The target is a hemerythrin-like domain-containing protein from the Sinorhizobium/Ensifer group: MQQQFSEHHELGQAYRELLSLCDRLETLADSIPRRIDLTSCRVIMTELPEKLRRVHALEEKILFPAVEDRRATDDRDALIARLRAEHDQDERAAAELVHVLKAVLDNRASLSWDAIGYMLRGFFETVRRHVATERLLLWRHA

The starting binder is a nanobody: QVQLQESGGGLVQAGGSLRLSCAASGSTISDNIVGWYRQAPGKQREFVAISFSVGTAYAGSVKGRFTISRDNAKNTVYLQMNSLEPEDTAVYYCNVMKVSSDYWGQGTQVTVSA

Co-folded model of the target and the binder:
Amino acid sequence: MQQQFSEHHELGQAYRELLSLCDRLETLADSIPRRIDLTSCRVIMTELPEKLRRVHALEEKILFPAVEDRRATDDRDALIARLRAEHDQDERAAAELVHVLKAVLDNRASLSWDAIGYMLRGFFETVRRHVATERLLLWRHA
Amino acid sequence: QVQLQESGGGLVQAGGSLRLSCAASGSTISDNIVGWYRQAPGKQREFVAISFSVGTAYAGSVKGRFTISRDNAKNTVYLQMNSLEPEDTAVYYCNVMKVSSDYWGQGTQVTVSA
């Protein structure tokens, strides 16, 4: 009981930190190509993969078991498979984004600024949606 | 090394459709950012479409008319172009972004006549 409350609090904090990075991503997307905040680029590159993996690890530890306890077996397995696939996809997207930002900082990016902007927006919009959905699942099942 | 070969370009009347293909060899591209760019004579190369892990995106001038897609089993990227206009006339290039380098095809000419 006490460990479950601590873990739910930890996941809530991890969500806030990840959403804060989404806010940085949005600011970056709004400012290119006119202005590139190099500090924000470095913060995103350093923190985004770690913060995302931490959210996913906590969700797999806390949310997936709670979903398994409350659903019919076939429906439960399909939902967990979808959530795991989303985690894998989001982690690949984060790696893609870090790679692109590194290329930008090294003055070797071949993608257009339009393409970079669309990637940034696609990423933070997707993560925000996933966090909102998974917080709702957590409240319903845990 | 990734080698990219575009095909499917040609001459088409306005309002027509074409499907471009970009076959990749030397490495799989399923986990990579892929895209299409185009260059009209005397102009800079411009963004057309990209496909990345969480979605696709299009330049405003082609949104709703063009669709990027992949067939991972064939290691191929496509650009379906519908409702073509004379201003879509350009050489179209596919692009694959790898960790160490970006790769470009040689291009395929698309010409849209009035």

The site is mostly helical, spanning target Q89 to A103 and D114 to T126, with a loop between them that includes S110, L111 and S112. The nanobody's CDR2 lies against both helical stretches, its CDR3 meets target H99 and the loop, and its I33, Y37 and F47 add contacts from CDR1 and the framework. Numbering is sequential along each chain, with no antibody scheme. All structures and binding effects here are computed, and none is measured.

The first mutant is A57G, in CDR2, and it is predicted to bind far better. Binder A57 rests against target Y118, which the glycine only grazes. Meanwhile binder F52 gains contact with Y118, and binder I50 reaches target L111. Removing the methyl group may let these larger side chains settle closer to the target. This mutant becomes the running best.

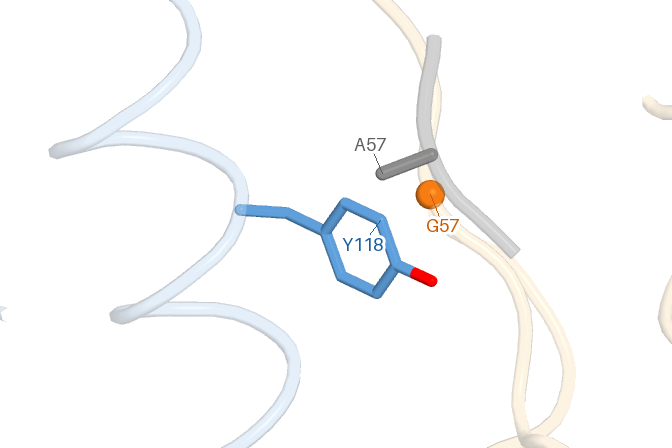
A57G beside target Y118, with the old side chain in gray, the new residue in orange and the target in blue. Throughout, dashed lines are the polar contacts of just the one model drawn; only those that persist from model to model count as bonds in the text.

F52M/T56S, both in CDR2, gives a large predicted loss. In the running best, binder F52 lies against target Y118 and M119, while binder T56 just brushes Y118. The model cannot place the mutant reliably, so there are no new contacts to compare. Losing the ring seems the likelier cause, though this pair alone cannot separate the changes.

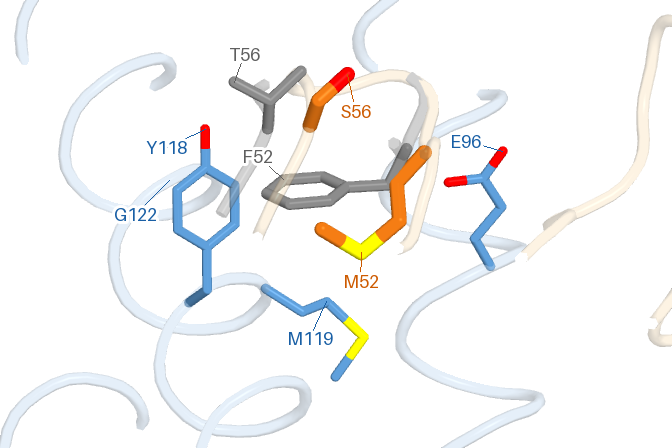
F52M/T56S with target E96, Y118, M119 and G122.

With F52M alone, the nanobody is far less likely to bind, by the model. Again no dependable binding mode emerges, so this change is damaging even without T56S. Methionine is hydrophobic but flexible, and the surface formed by target Y118 and M119 probably needs the flat, rigid face of phenylalanine.

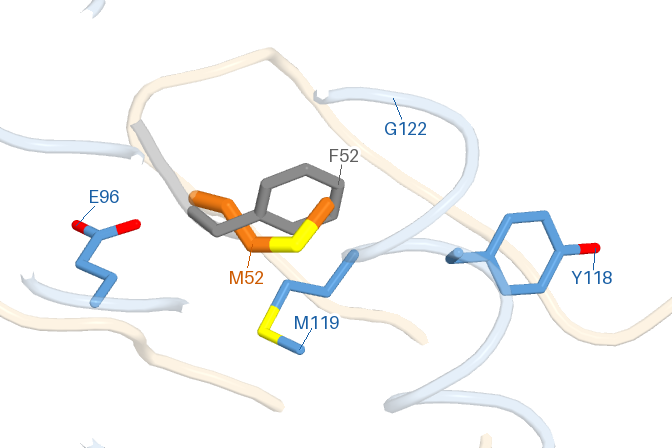
F52M with target E96, Y118, M119 and G122.

Next is F52P/G57L, which is predicted to destabilize the complex severely. Its placement on the target is uncertain. Proline removes the ring that covers target Y118 and M119 and restricts the CDR2 backbone, while leucine adds bulk beside Y118, where even alanine fares worse than glycine. Either change could be responsible, and neither is kept.

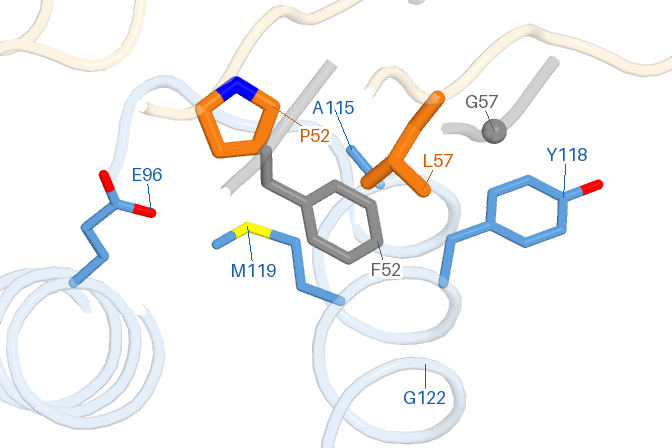
F52P/G57L among target E96, A115, Y118, M119 and G122.

In CDR3, M97L leaves predicted binding about the same. The methionine touches target V100 and L111, and the leucine touches target H99 and L111. Two nonpolar side chains of similar size seem to serve equally well here, despite the shift in partners. The running best keeps M97.

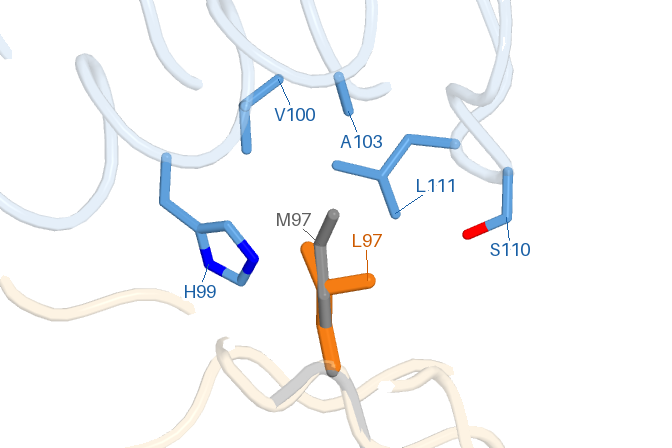
M97L near target H99, V100, A103, S110 and L111.

The CDR2 mutant I50L is predicted to bind much worse. Isoleucine spans target L111, A115 and M119, whereas leucine keeps A115 and M119 but loses L111. The two side chains are isomers that branch at different carbons, which suggests that this hydrophobic patch is sensitive to shape. I50 stays.

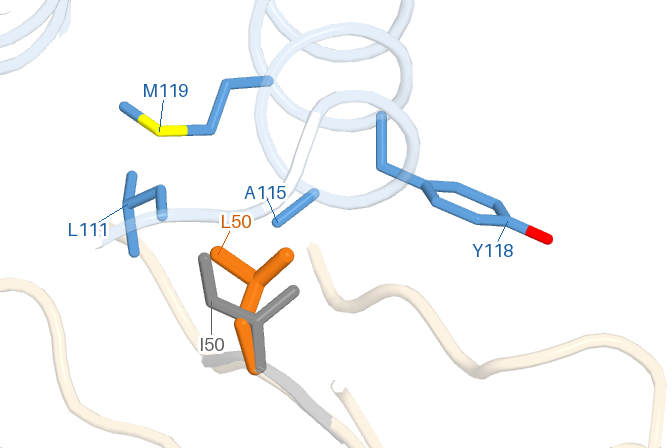
I50L with target L111, A115, Y118 and M119.

S53N, also in CDR2, brings a large predicted loss. Both residues sit against target A93 and hydrogen bond through their backbone to target Q89 and E96, but only serine adds a side-chain bond to E96. Binder V54 also shifts, leaving target A93 and meeting G122. Asparagine plausibly gives up the serine's bond without offering extra packing in return, and it is dropped.

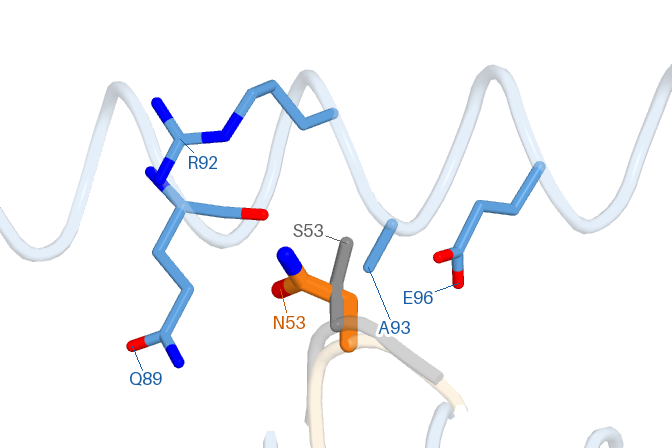
S53N facing target Q89, R92, A93 and E96.

G57Y/D102H pairs a CDR2 change with one in CDR3, and by the model it is much less likely to bind. Beforehand, binder G57 skims target Y118 and binder D102 hydrogen bonds to target S110. The mutant yields no trustworthy arrangement to inspect. Crowding by the tyrosine would fit the preference for glycine at 57, but the histidine may contribute too. The running best still carries only A57G.

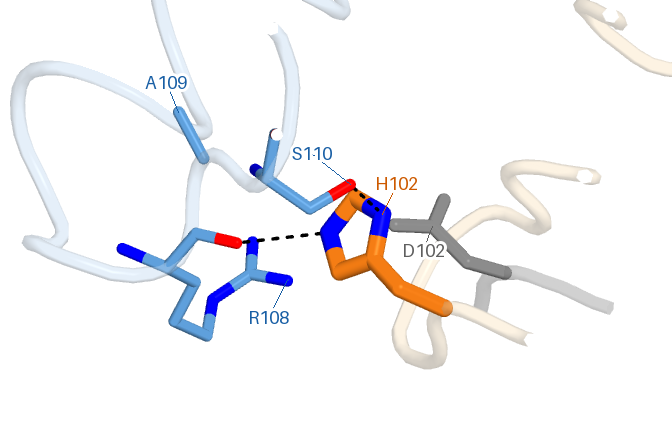
The D102H change beside target R108, A109 and S110.

V54L, in CDR2, is predicted to stabilize the complex. Valine contacts target Q89, A93 and T126, and leucine keeps these while extending to target F123. Binder S53 loses its contact with A93, but burying the longer side chain against an aromatic ring apparently outweighs that. The running best is now A57G/V54L.

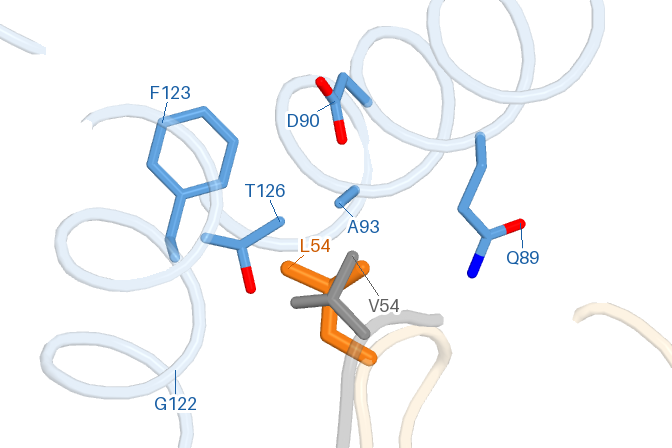
V54L among target Q89, D90, A93, G122, F123 and T126.

Tried on this new background, F52M is predicted to bind far worse. The phenylalanine still covers target Y118 and M119 in the running best, and without it the model finds no convincing fit. The added packing at binder position 54 evidently cannot stand in for the ring, so F52 remains.

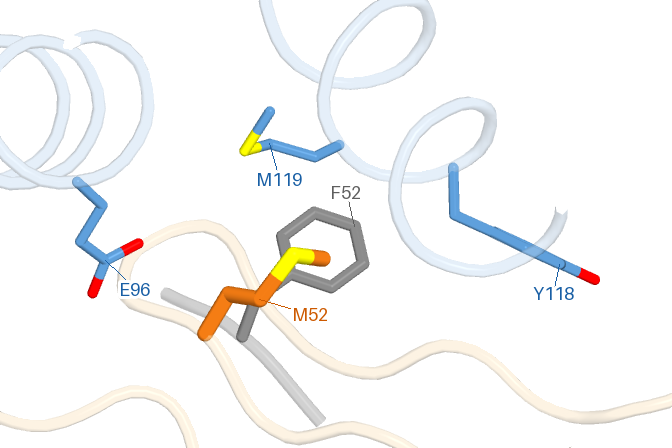
F52M with target E96, Y118 and M119.

N95W, at the base of CDR3, is a predicted gain. Asparagine hardly reaches target S110, whereas tryptophan hydrogen bonds to it and lies against target L111. Binder Y37 also gains a bond to the S110 backbone, while binder M97 loses contact with L111. The large ring probably fills space beside the target loop that asparagine leaves open. The running best becomes A57G/V54L/N95W.

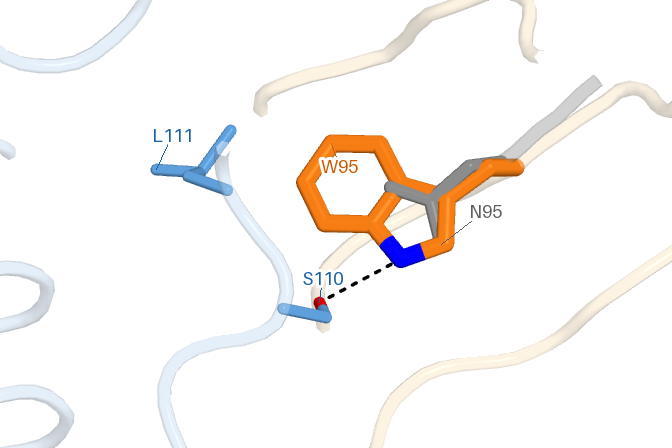
N95W next to target S110 and L111.

At the same position, W95Y makes little difference to predicted binding. Tyrosine leans on target S110 and L111 without the tryptophan's hydrogen bond. Binder Y37 loses its bond to the S110 backbone, and binder I33 picks up L111. The tie suggests that aromatic bulk against the loop matters more than those particular bonds. W95 is carried forward.

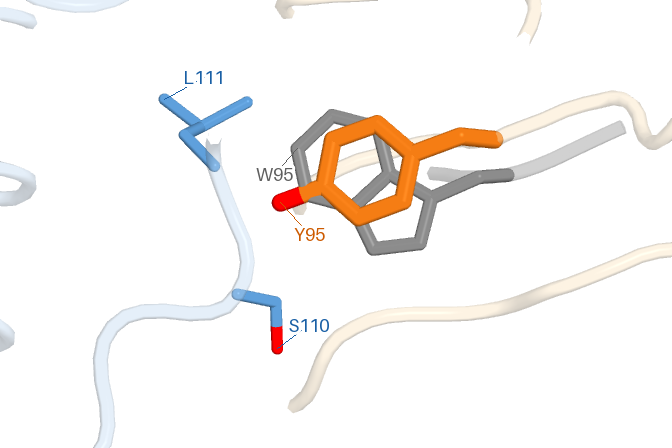
W95Y next to target S110 and L111.

S53L/D102S changes CDR2 and CDR3 together, and the mutant is more likely to bind, by the model. Leucine gives up the serine's side-chain bond to target E96 and the backbone bond to target Q89. It keeps the backbone bond to E96 and packs along target Q89, R92 and A93, using the carbon-rich stems that even polar side chains offer. That may be the compensation asparagine lacks.

In CDR3, binder S102 hydrogen bonds to target S110, as the aspartate does. Nearby, binder S100 gains a bond to the backbone of target H99 and another from its own backbone to target R108. Binder M97 trades H99 for target L111, and binder K98 loses its backbone bond to H99. Neither change is tested alone, so the credit belongs to the pair, and both join the running best.

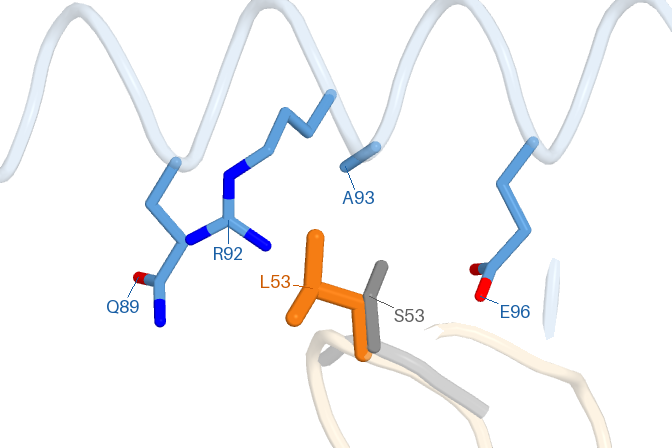
The S53L change facing target Q89, R92, A93 and E96.

With L53I, the complex is predicted to be about as stable as before. Isoleucine keeps the packing along target Q89, R92 and A93 and the backbone bond to target E96, and its side chain also touches E96. Unlike binder position 50, this spot appears to accept either branching pattern. L53 is retained.

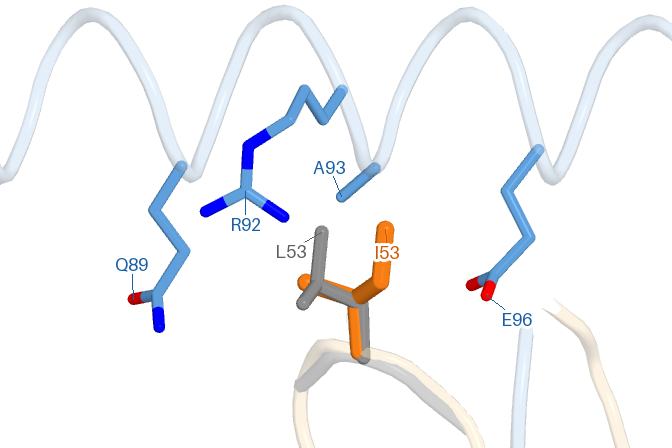
L53I facing target Q89, R92, A93 and E96.

V99N, in CDR3, gives neither a clear predicted gain nor a loss. Both side chains rest against target H99, so this contact seems to tolerate a polar or a nonpolar residue of modest size. The running best keeps V99.

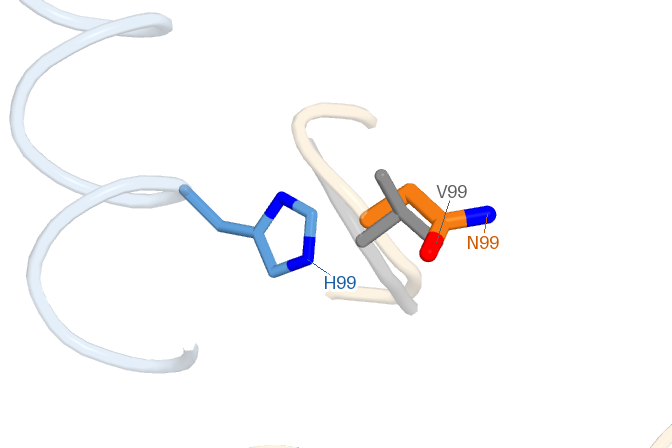
V99N beside target H99.

The best design overall is S53L/V54L/A57G/N95W/D102S, predicted to bind far better than the start and with a confidently modelled interface: QVQLQESGGGLVQAGGSLRLSCAASGSTISDNIVGWYRQAPGKQREFVAISFLLGTGYAGSVKGRFTISRDNAKNTVYLQMNSLEPEDTAVYYCWVMKVSSSYWGQGTQVTVSA

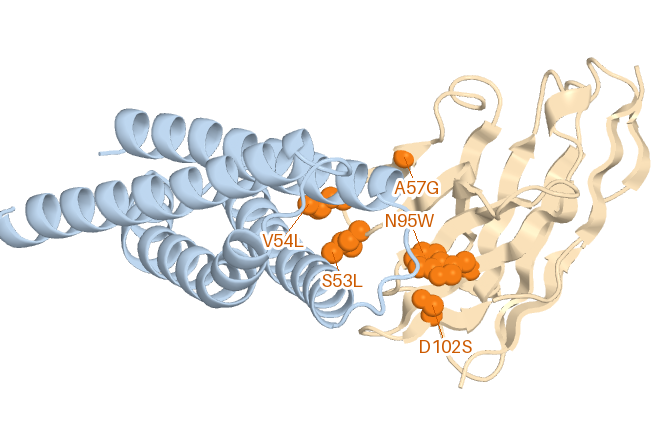
The final complex, with the target in pale blue, the binder in pale orange and the side chains that differ from the start as orange spheres.

For this target, the predictions favor a closely fitted, largely hydrophobic CDR2. That means isoleucine at 50 against target A115 and M119, phenylalanine at 52 against target Y118 and M119, and glycine at 57 beside Y118. Leucine at 54 is favored over valine, probably because it reaches target F123. At 53, leucine and isoleucine do equally well along target Q89, R92 and A93, with a backbone bond to E96, though both are seen only alongside binder S102.

In CDR3, the predictions favor a large aromatic residue at 95, tryptophan or tyrosine, against target S110 and L111. Both aspartate and serine at 102 can hydrogen bond to S110. There is some freedom at 97, which takes methionine or leucine, and at 99, which takes valine or asparagine.

The predictions argue against losing the ring at 52, putting leucine at 50 or putting asparagine at 53. Bulk at 57 also looks unfavorable, although the large residues there appear only with other changes. Keeping a side chain hydrophobic is not enough around target M119, where its shape appears to matter as well.